# Mutating a minibinder against a plant B3 domain-containing protein

The target, a B3 domain-containing protein from Dorcoceras hygrometricum: MAKSIRIAGEDIELDEFMIEGSLNLMALLSGNNKLDEATMRKAEYYRGMIAQVETNLRPEPAEPEPEAPAWTRELIGICSIPIQKKITSSDVNHGLCRLLLPKEPVKKILQSMPLNPNENITKGINVAVYGPDGKEYVMIFMLWTDKFYVLKSKNWLRFCSYYGIGTSSTLTVKMFRHRQTNDLCFAITW

The starting minibinder, 66 residues long: SKKKKEKIRKKIEKKMEATLKAFMELDKMYKEAKKKGDEKLMERAEIASDAAVELYSLLERILSKV

Co-folded model of the target and the binder:
């Protein structure tokens, strides 16, 4: 009935009913063009269950930071806290051409590193994205559909191909202001 | 076991994909409602799309722990 998974020394119960509830929520929402009252009550029920499960999860432990490459001292100005991102199949899907970033860490970073007035995140911001060897890829940082932060570009797929990034990869992503230009940039390591 | 963990990871990833697809449909519904001025449907679509975002974020966090 209940299924638990031991993660970082703690048992996390992933009740098959909770997992099945996720599927039911998706089927319900995707198939209901009117969003009637019964549908909205079920959505509220699942939001409550989601919140309850989140309160039972252990905080993510701090990952040790990789040793900074030499080029970072000359290029990186103000730099963010790290974002840990486990790559999913959608992140390497050739039809999507984008990296989905976790929403809460990005929101927190943007509170301490506000966007410049000319940087329109809804339309997209051209950003330089650097690999660990300092190779630069230009991408678009945007708040896709007002809900998801993404790095979007065919260059994301080129980045993945060049460095061999797949679904087994976990990346460390940092946002920074370029020391000389004050442009918004990203550094990705692993 | 390693095989059991990989099966669970695949299940979570499939749910994340389904959740993202549902979000895209809800976002489309929101935009169509906004164009028509249907404020009740706009509010409901936004609430439902927020639920999809919250579920996606939870599944992503669970995936990172498996």
């Amino acid at each position: 009935m209940a299924k638990s998974i031991r993660i970082a020394g703690e048992d996390i119960e992933l009740d098959e009913f909770m997992i099945e509830g996720s599927l039911n929520l998706m089927a319900l929402l995707s198939g209901n063009n009117k969003l009637d009252e019964a549908t909205m009550r079920k959505a509220e029920y699942y939001r409550g269950m989601i919140a309850q499960v989140e309160t039972n999860l252990r905080p993510e432990p701090a990952e040790p930071e990789p040793e900074a490459p030499a080029w970072t001292r000359e290029l990186i100005g103000i730099c963010s806290i790290p974002i840990q991102k486990k790559i999913t199949s959608s992140d390497v899907n050739h039809g999507l051409c984008r990296l989905l970033l976790p929403k809460e860490p990005v929101k927190k970073i943007l509170q301490s590193m506000p966007l410049n007035p000319n940087e329109n995140i809804t339309k997209g911001i051209n950003v330089a994205v650097y690999g660990p060897d300092g190779k630069e890829y230009v991408m678009i940082f945007m708040l896709w559909t007002d809900k998801f932060y993404v790095l979007k570009s065919k260059n994301w797929l080129r980045f993945c191909s060049y460095y061999g990034i797949g679904t087994s990869s976990t990346l460390t992503v940092k946002m920074f202001r370029h020391r000389q230009t004050n442009d918004l940039c990203f550094a990705i390591t692993w | 076991s390693k095989k059991k963990k990989e099966k669970i990871r695949k299940k979570i990833e499939k749910k994340m994909e389904a959740t993202l697809k549902a979000f895209m449909e809800l976002d489309k519904m929101y935009k169509e409602a906004k164009k028509k001025g249907d404020e009740k449907l706009m509010e409901r679509a936004e609430i439902a799309s927020d639920a999809a975002v919250e579920l996606y974020s939870l599944l992503e966090r669970i995936l990172s722990k498996v």

The binder's two helices span two regions of the target. One is largely helical, with nonpolar Met26, Leu29, Leu35, Met40 and Ile50 alongside charged Glu37 and Arg47. The other is mostly strands and loops, including Lys85 through Ser89, Leu100, Trp144, Lys147 and Phe148. All structures and binding effects here are computed, and none has been tested by experiment.

## Leu26Tyr + Glu46Lys

Binder Leu26 rests against target Leu29 and Leu35, while binder Glu46 only grazes target Lys147. What happens with Leu26Tyr + Glu46Lys?

Predicted binding is weaker, so the starting design stays. The variant cannot be reliably placed on the target. Tyrosine may crowd the leucines, or the new lysine may repel target Lys147.

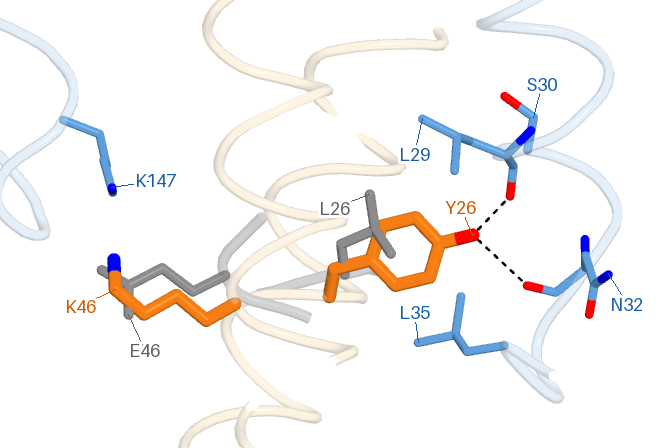
Leu26Tyr + Glu46Lys, with old side chains gray, new ones orange, and target residues including Leu29, Leu35 and Lys147 blue. The close-ups each come from a single predicted structure, whose polar contacts are dashed; the text counts only contacts that most of the models share.

## Glu54Asp + Leu63Phe

Binder Glu54 forms a salt bridge with target Arg47, and binder Leu63 touches target Lys86. How does Glu54Asp + Leu63Phe fare?

The pair is predicted to stabilize the complex and is carried forward. Asp54 keeps the bridge and also lies against target Arg47, while Phe63 reaches target Thr88 as well as Lys86. Nearby, binder Glu13 takes over from Glu17 in hydrogen bonding to target Ser89. Either a snugger charge pair or the ring's broader surface could be responsible.

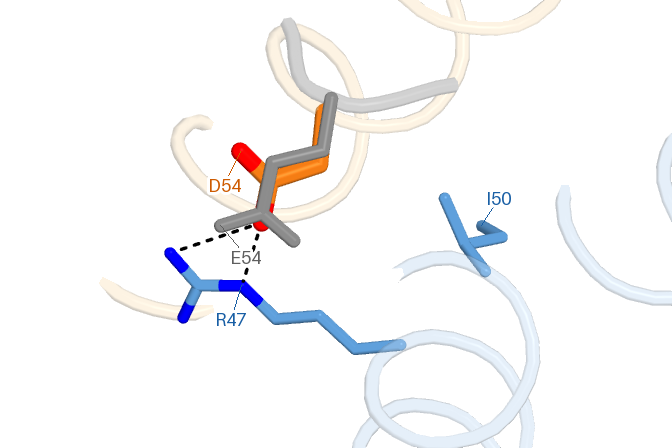
Glu54Asp beside target Arg47 and Ile50.

## Glu60Lys + Ile62Val

Binder Glu60 now sits against target Pro102, and binder Ile62 brushes target Ile7 and Met18. What does Glu60Lys + Ile62Val do?

Predicted affinity is much lower, and the pair is dropped. No dependable binding geometry emerges. Lys60 may be repelled by nearby target Lys85, though the smaller valine could also matter.

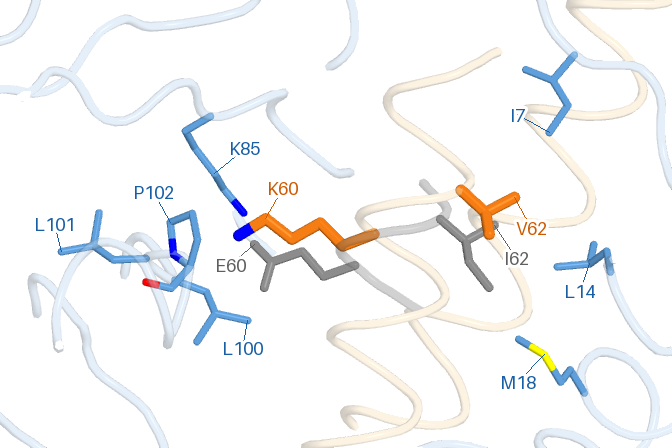
Glu60Lys + Ile62Val with target Ile7, Met18, Lys85 and Pro102.

## Ala48Val

What comes of Ala48Val, where the binder's alanine scarcely reaches target Leu29, Leu35 and Met40?

Predicted binding is about the same, so alanine stays. Valine nestles against target Leu28, Leu35 and Met40, but binder Leu20 loses target Trp144. The added packing may be offset by such shifts elsewhere.

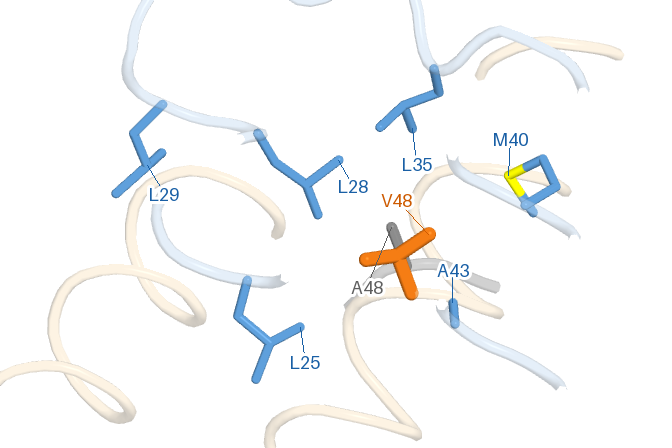
Ala48Val among target Leu28, Leu29, Leu35 and Met40.

## Leu20Asp + Asp54Glu

Binder Leu20 lies against target Trp144 and Phe148, and binder Asp54 pairs with target Arg47. What follows from Leu20Asp + Asp54Glu?

These mutations are predicted to destabilize the complex greatly, and neither is kept. The model gives no trustworthy placement. Since the starting design accommodates Glu54, the likelier cause is the cost of burying Asp20's charge against aromatic rings.

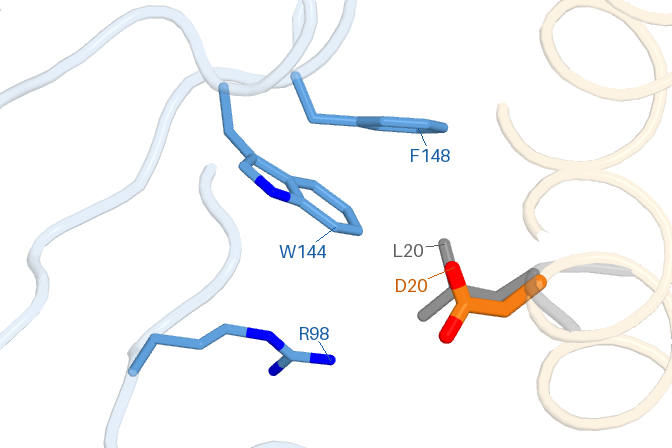
Leu20Asp laid onto the earlier design's pose, near target Arg98, Trp144 and Phe148.

## Glu60Tyr

With binder Glu60 leaning on target Pro102, what is the effect of Glu60Tyr?

Predicted affinity is higher, making this the best design so far. Tyrosine retains target Pro102, adds Lys85 and Thr88, and hydrogen bonds to the backbone of target Lys86. This site probably suits a broad ring with a polar tip, which can both cover surface and satisfy a backbone group.

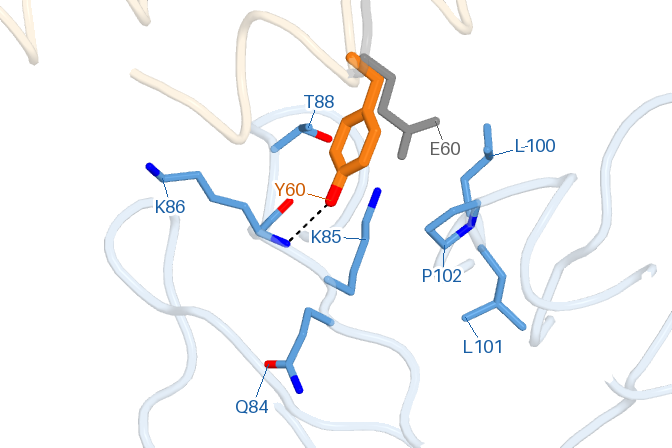
Glu60Tyr with target Lys85, Lys86, Thr88 and Pro102.

## Leu55Met + Tyr56Ile

Binder Leu55 contacts target Ser22 and Ile50, while binder Tyr56 covers target Leu100 and Phe148. How does Leu55Met + Tyr56Ile compare?

Predicted binding is far weaker, and both are discarded. Met55 keeps target Ile50 and trades Ser22 for Gly21 and Leu25; Ile56 holds only target Phe148. Losing the ring that reaches target Leu100 is a plausible cause, but the trial does not separate the mutations.

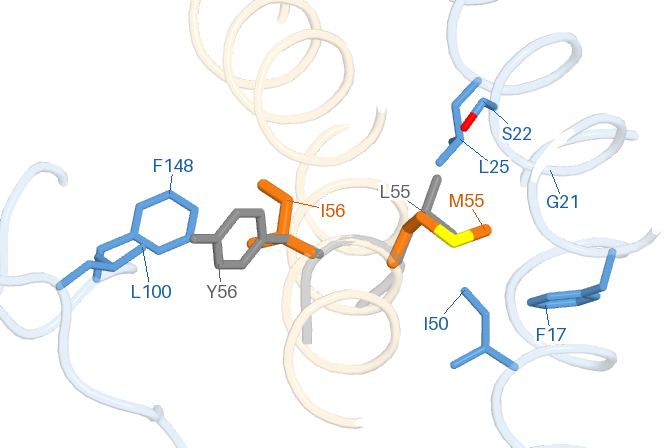
Leu55Met + Tyr56Ile with target Ser22, Leu25, Ile50, Leu100 and Phe148.

## Met29Ile + Phe63Leu

Binder Met29 meets target Leu35, and binder Phe63 meets target Lys86 and Thr88. Where does Met29Ile + Phe63Leu lead?

It leads to much lower predicted affinity and is set aside. The new contacts are uncertain. Returning to leucine may sacrifice the ring's reach, and isoleucine, branched near the backbone, may fit less readily than flexible methionine.

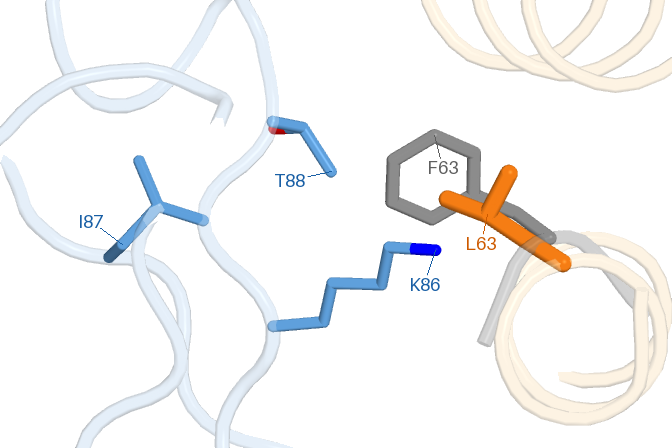
Phe63Leu beside target Lys86, Ile87 and Thr88.

## Glu13Asp + Lys65Leu

Binder Glu13 touches target Thr88 and hydrogen bonds to Ser89, while binder Lys65 bonds to the backbone of target Arg58. What about Glu13Asp + Lys65Leu?

Predicted binding is stronger, and both join the best design so far. Asp13 keeps the bonds to target Ser89, and Leu65 rests on target Glu60. Binder Met16, Leu20 and Arg61 pick up target Thr88, Leu100 and the Arg58 backbone, respectively. The benefit may come from this wider resettling, with neither mutation's share isolated.

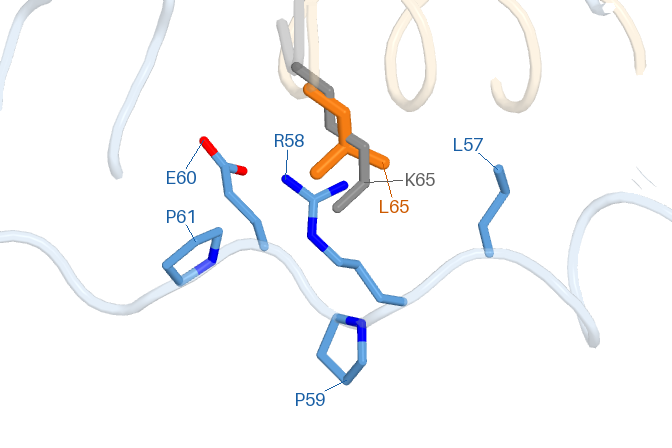
Lys65Leu near target Leu57, Arg58 and Glu60.

## Glu17Asp + Arg61Gln

Binder Glu17 again hydrogen bonds to target Ser89. Binder Arg61 touches target Leu57 and bonds to the target backbone at Glu54 and Arg58. What does Glu17Asp + Arg61Gln bring?

Predicted affinity is essentially unchanged, and the pair is not adopted. Asp17 merely skims target Ser90, while Gln61 keeps target Leu57 and bonds to target Glu54. The lost hydrogen bonds seem dispensable, perhaps because water can replace them.

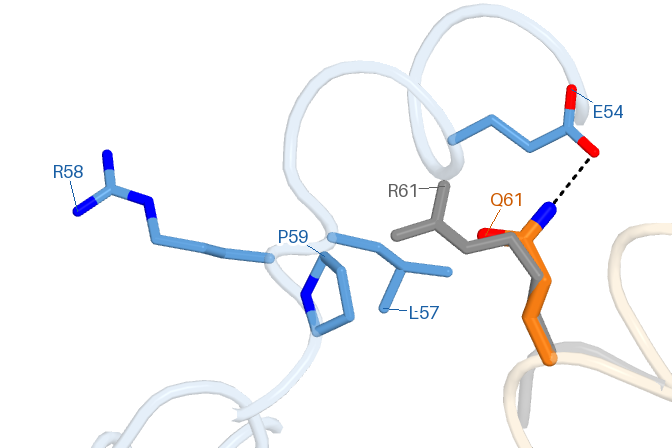
Arg61Gln with target Glu54, Leu57 and Arg58.

## Arg44Lys + Phe63Asn

Binder Arg44 touches target Leu35 and Met40, bonds to the Leu35 backbone and forms a salt bridge with target Glu37. Binder Phe63 spans target Lys86, Ile87 and Thr88. What happens with Arg44Lys + Phe63Asn?

The pair is predicted to destabilize the complex severely and is rejected. Lys44 keeps the bridge and packing but loses the backbone bond, and Asn63 hardly reaches target Lys86. Binder Leu41 and Ser64 also lose contacts. Both sites probably loosen: lysine lacks arginine's spread of hydrogen bond donors, and asparagine lacks a broad nonpolar face.

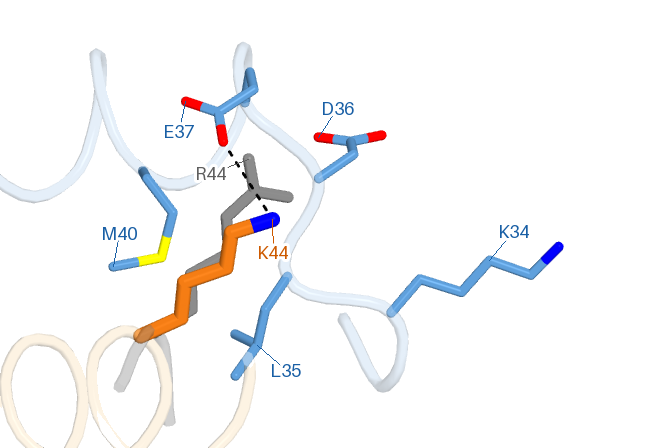
Arg44Lys with target Leu35, Glu37 and Met40.

## Leu20Tyr

Binder Leu20 now lies on target Leu100 and Phe148. How does Leu20Tyr fare?

Predicted binding is weaker, so leucine remains. Tyrosine keeps both partners and adds target Leu96 and Trp144, while binder Phe23 loses target Thr145. These contacts do not readily explain the result; the extra bulk or a partly buried hydroxyl may carry a cost.

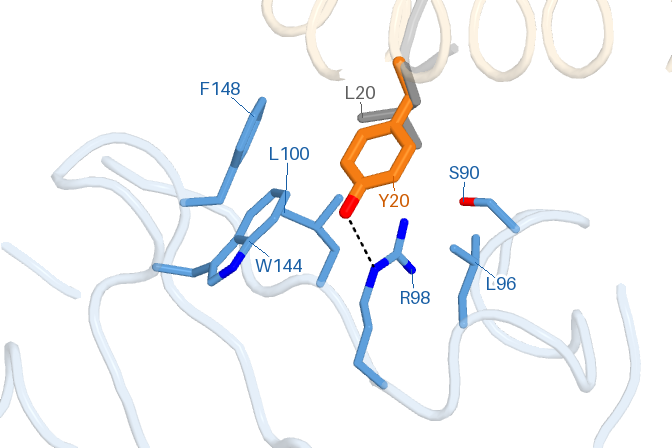
Leu20Tyr among target Leu96, Leu100, Trp144 and Phe148.

## Glu17Tyr

What does Glu17Tyr do, given the binder glutamate's hydrogen bond to target Ser89?

It leaves predicted affinity about level and is not kept. Tyrosine gives up the bond and leans on target Ser90, apparently exchanging one modest interaction for another.

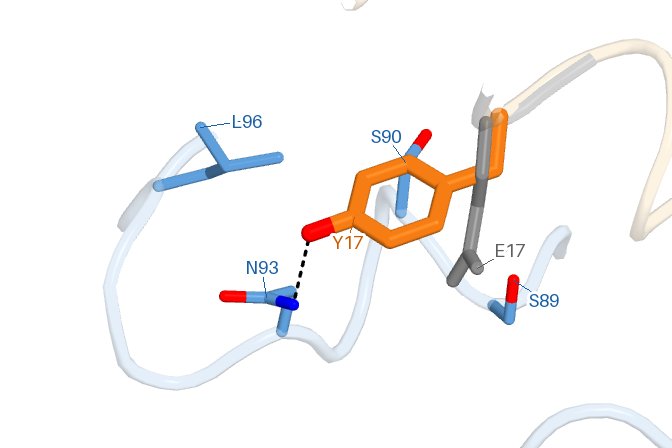
Glu17Tyr near target Ser89 and Ser90.

## Glu25Ser + Phe63Trp

Binder Glu25 just brushes target Ser30, and binder Phe63 covers target Lys86 through Thr88. What comes of Glu25Ser + Phe63Trp?

Far weaker binding is predicted, so neither goes forward. Ser25 has no consistent partner and Trp63 touches the same residues as before, but binder Tyr60 loses target Pro102. The larger ring may displace that tyrosine, or serine may make the binder's first helix less stable.

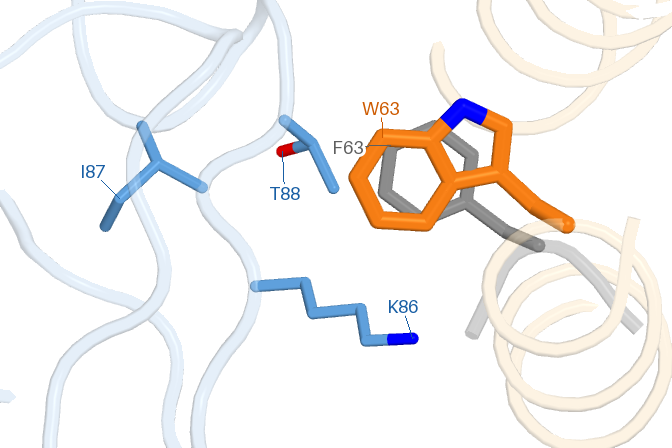
Phe63Trp against target Lys86, Ile87 and Thr88.

## Arg61Asn + Leu65Gly

Binder Arg61 engages target Glu54, Leu57 and Arg58, and binder Leu65 touches target Glu60. How does Arg61Asn + Leu65Gly compare?

Predicted binding hardly changes, and the best design so far stands. Asn61 only grazes target Glu54, as Gly65 does target Ile7 and Glu60. This suggests that the lost side-chain contacts contribute little.

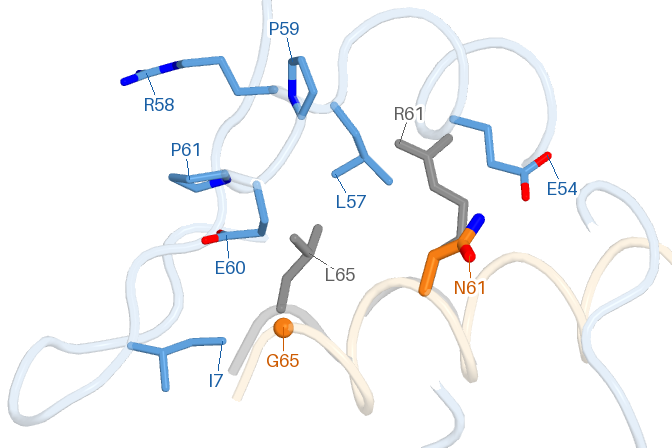
Arg61Asn + Leu65Gly with target Ile7, Glu54, Leu57, Arg58 and Glu60.

## Lys15Arg

Binder Lys15 makes only glancing contact with target Leu23 and Met26. What is the effect of Lys15Arg?

Predicted affinity is much the same, and lysine stays. Arginine adds a hydrogen bond to target Ser22, which may be worth little more than the bonds to water it replaces.

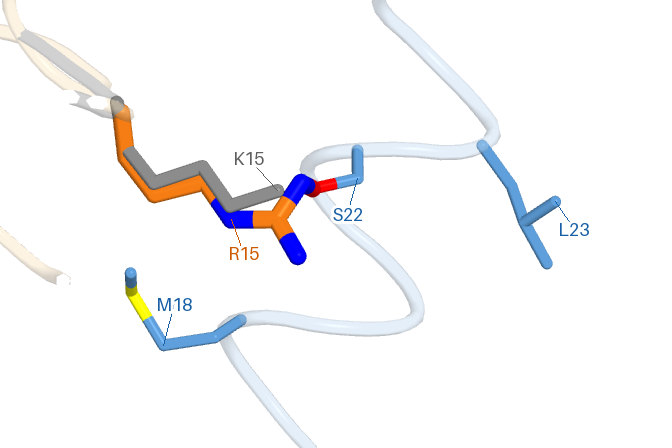
Lys15Arg near target Met18, Ser22 and Leu23.

## Which design is best overall?

The best design carries Glu13Asp + Glu54Asp + Glu60Tyr + Leu63Phe + Lys65Leu, and its predicted binding is far stronger than the starting design's, with a confidently modeled interface.

Its sequence: SKKKKEKIRKKIDKKMEATLKAFMELDKMYKEAKKKGDEKLMERAEIASDAAVDLYSLLYRIFSLV

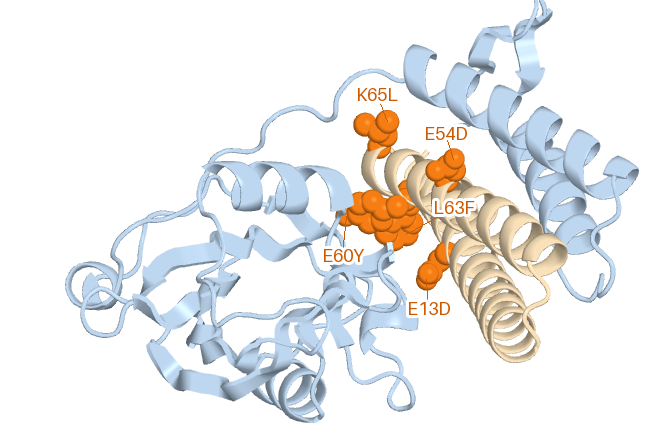
The final complex, with the target pale blue, the binder pale orange and side chains that differ from the start as orange spheres.

## What does this target want from a binder?

The predictions favor aromatic rings along target Lys85 through Thr88. Binder Tyr60 has the clearest support. Phenylalanine appears preferable to leucine, asparagine or tryptophan at binder position 63, although each comparison includes a second mutation. Over target Leu100 and Phe148, the predictions favor binder Leu20 and probably Tyr56, with binder Phe23 covering the adjoining aromatic surface.

Against the helical region, the favored design keeps nonpolar binder Leu26, Met29 and Leu55. Its polar anchors are binder Arg44 at target Glu37 and the Leu35 backbone, binder Asp54 at target Arg47, and binder Asp13 at target Ser89, though none of these is tested alone.

Binder positions 15, 17, 48, 61 and 65 look more tolerant, and an extra contact there need not raise predicted affinity. The predictions argue against aspartate or tyrosine at binder position 20 and, less certainly, against lysine at 46 or 60, tyrosine at 26, and removing the rings at 56 and 63.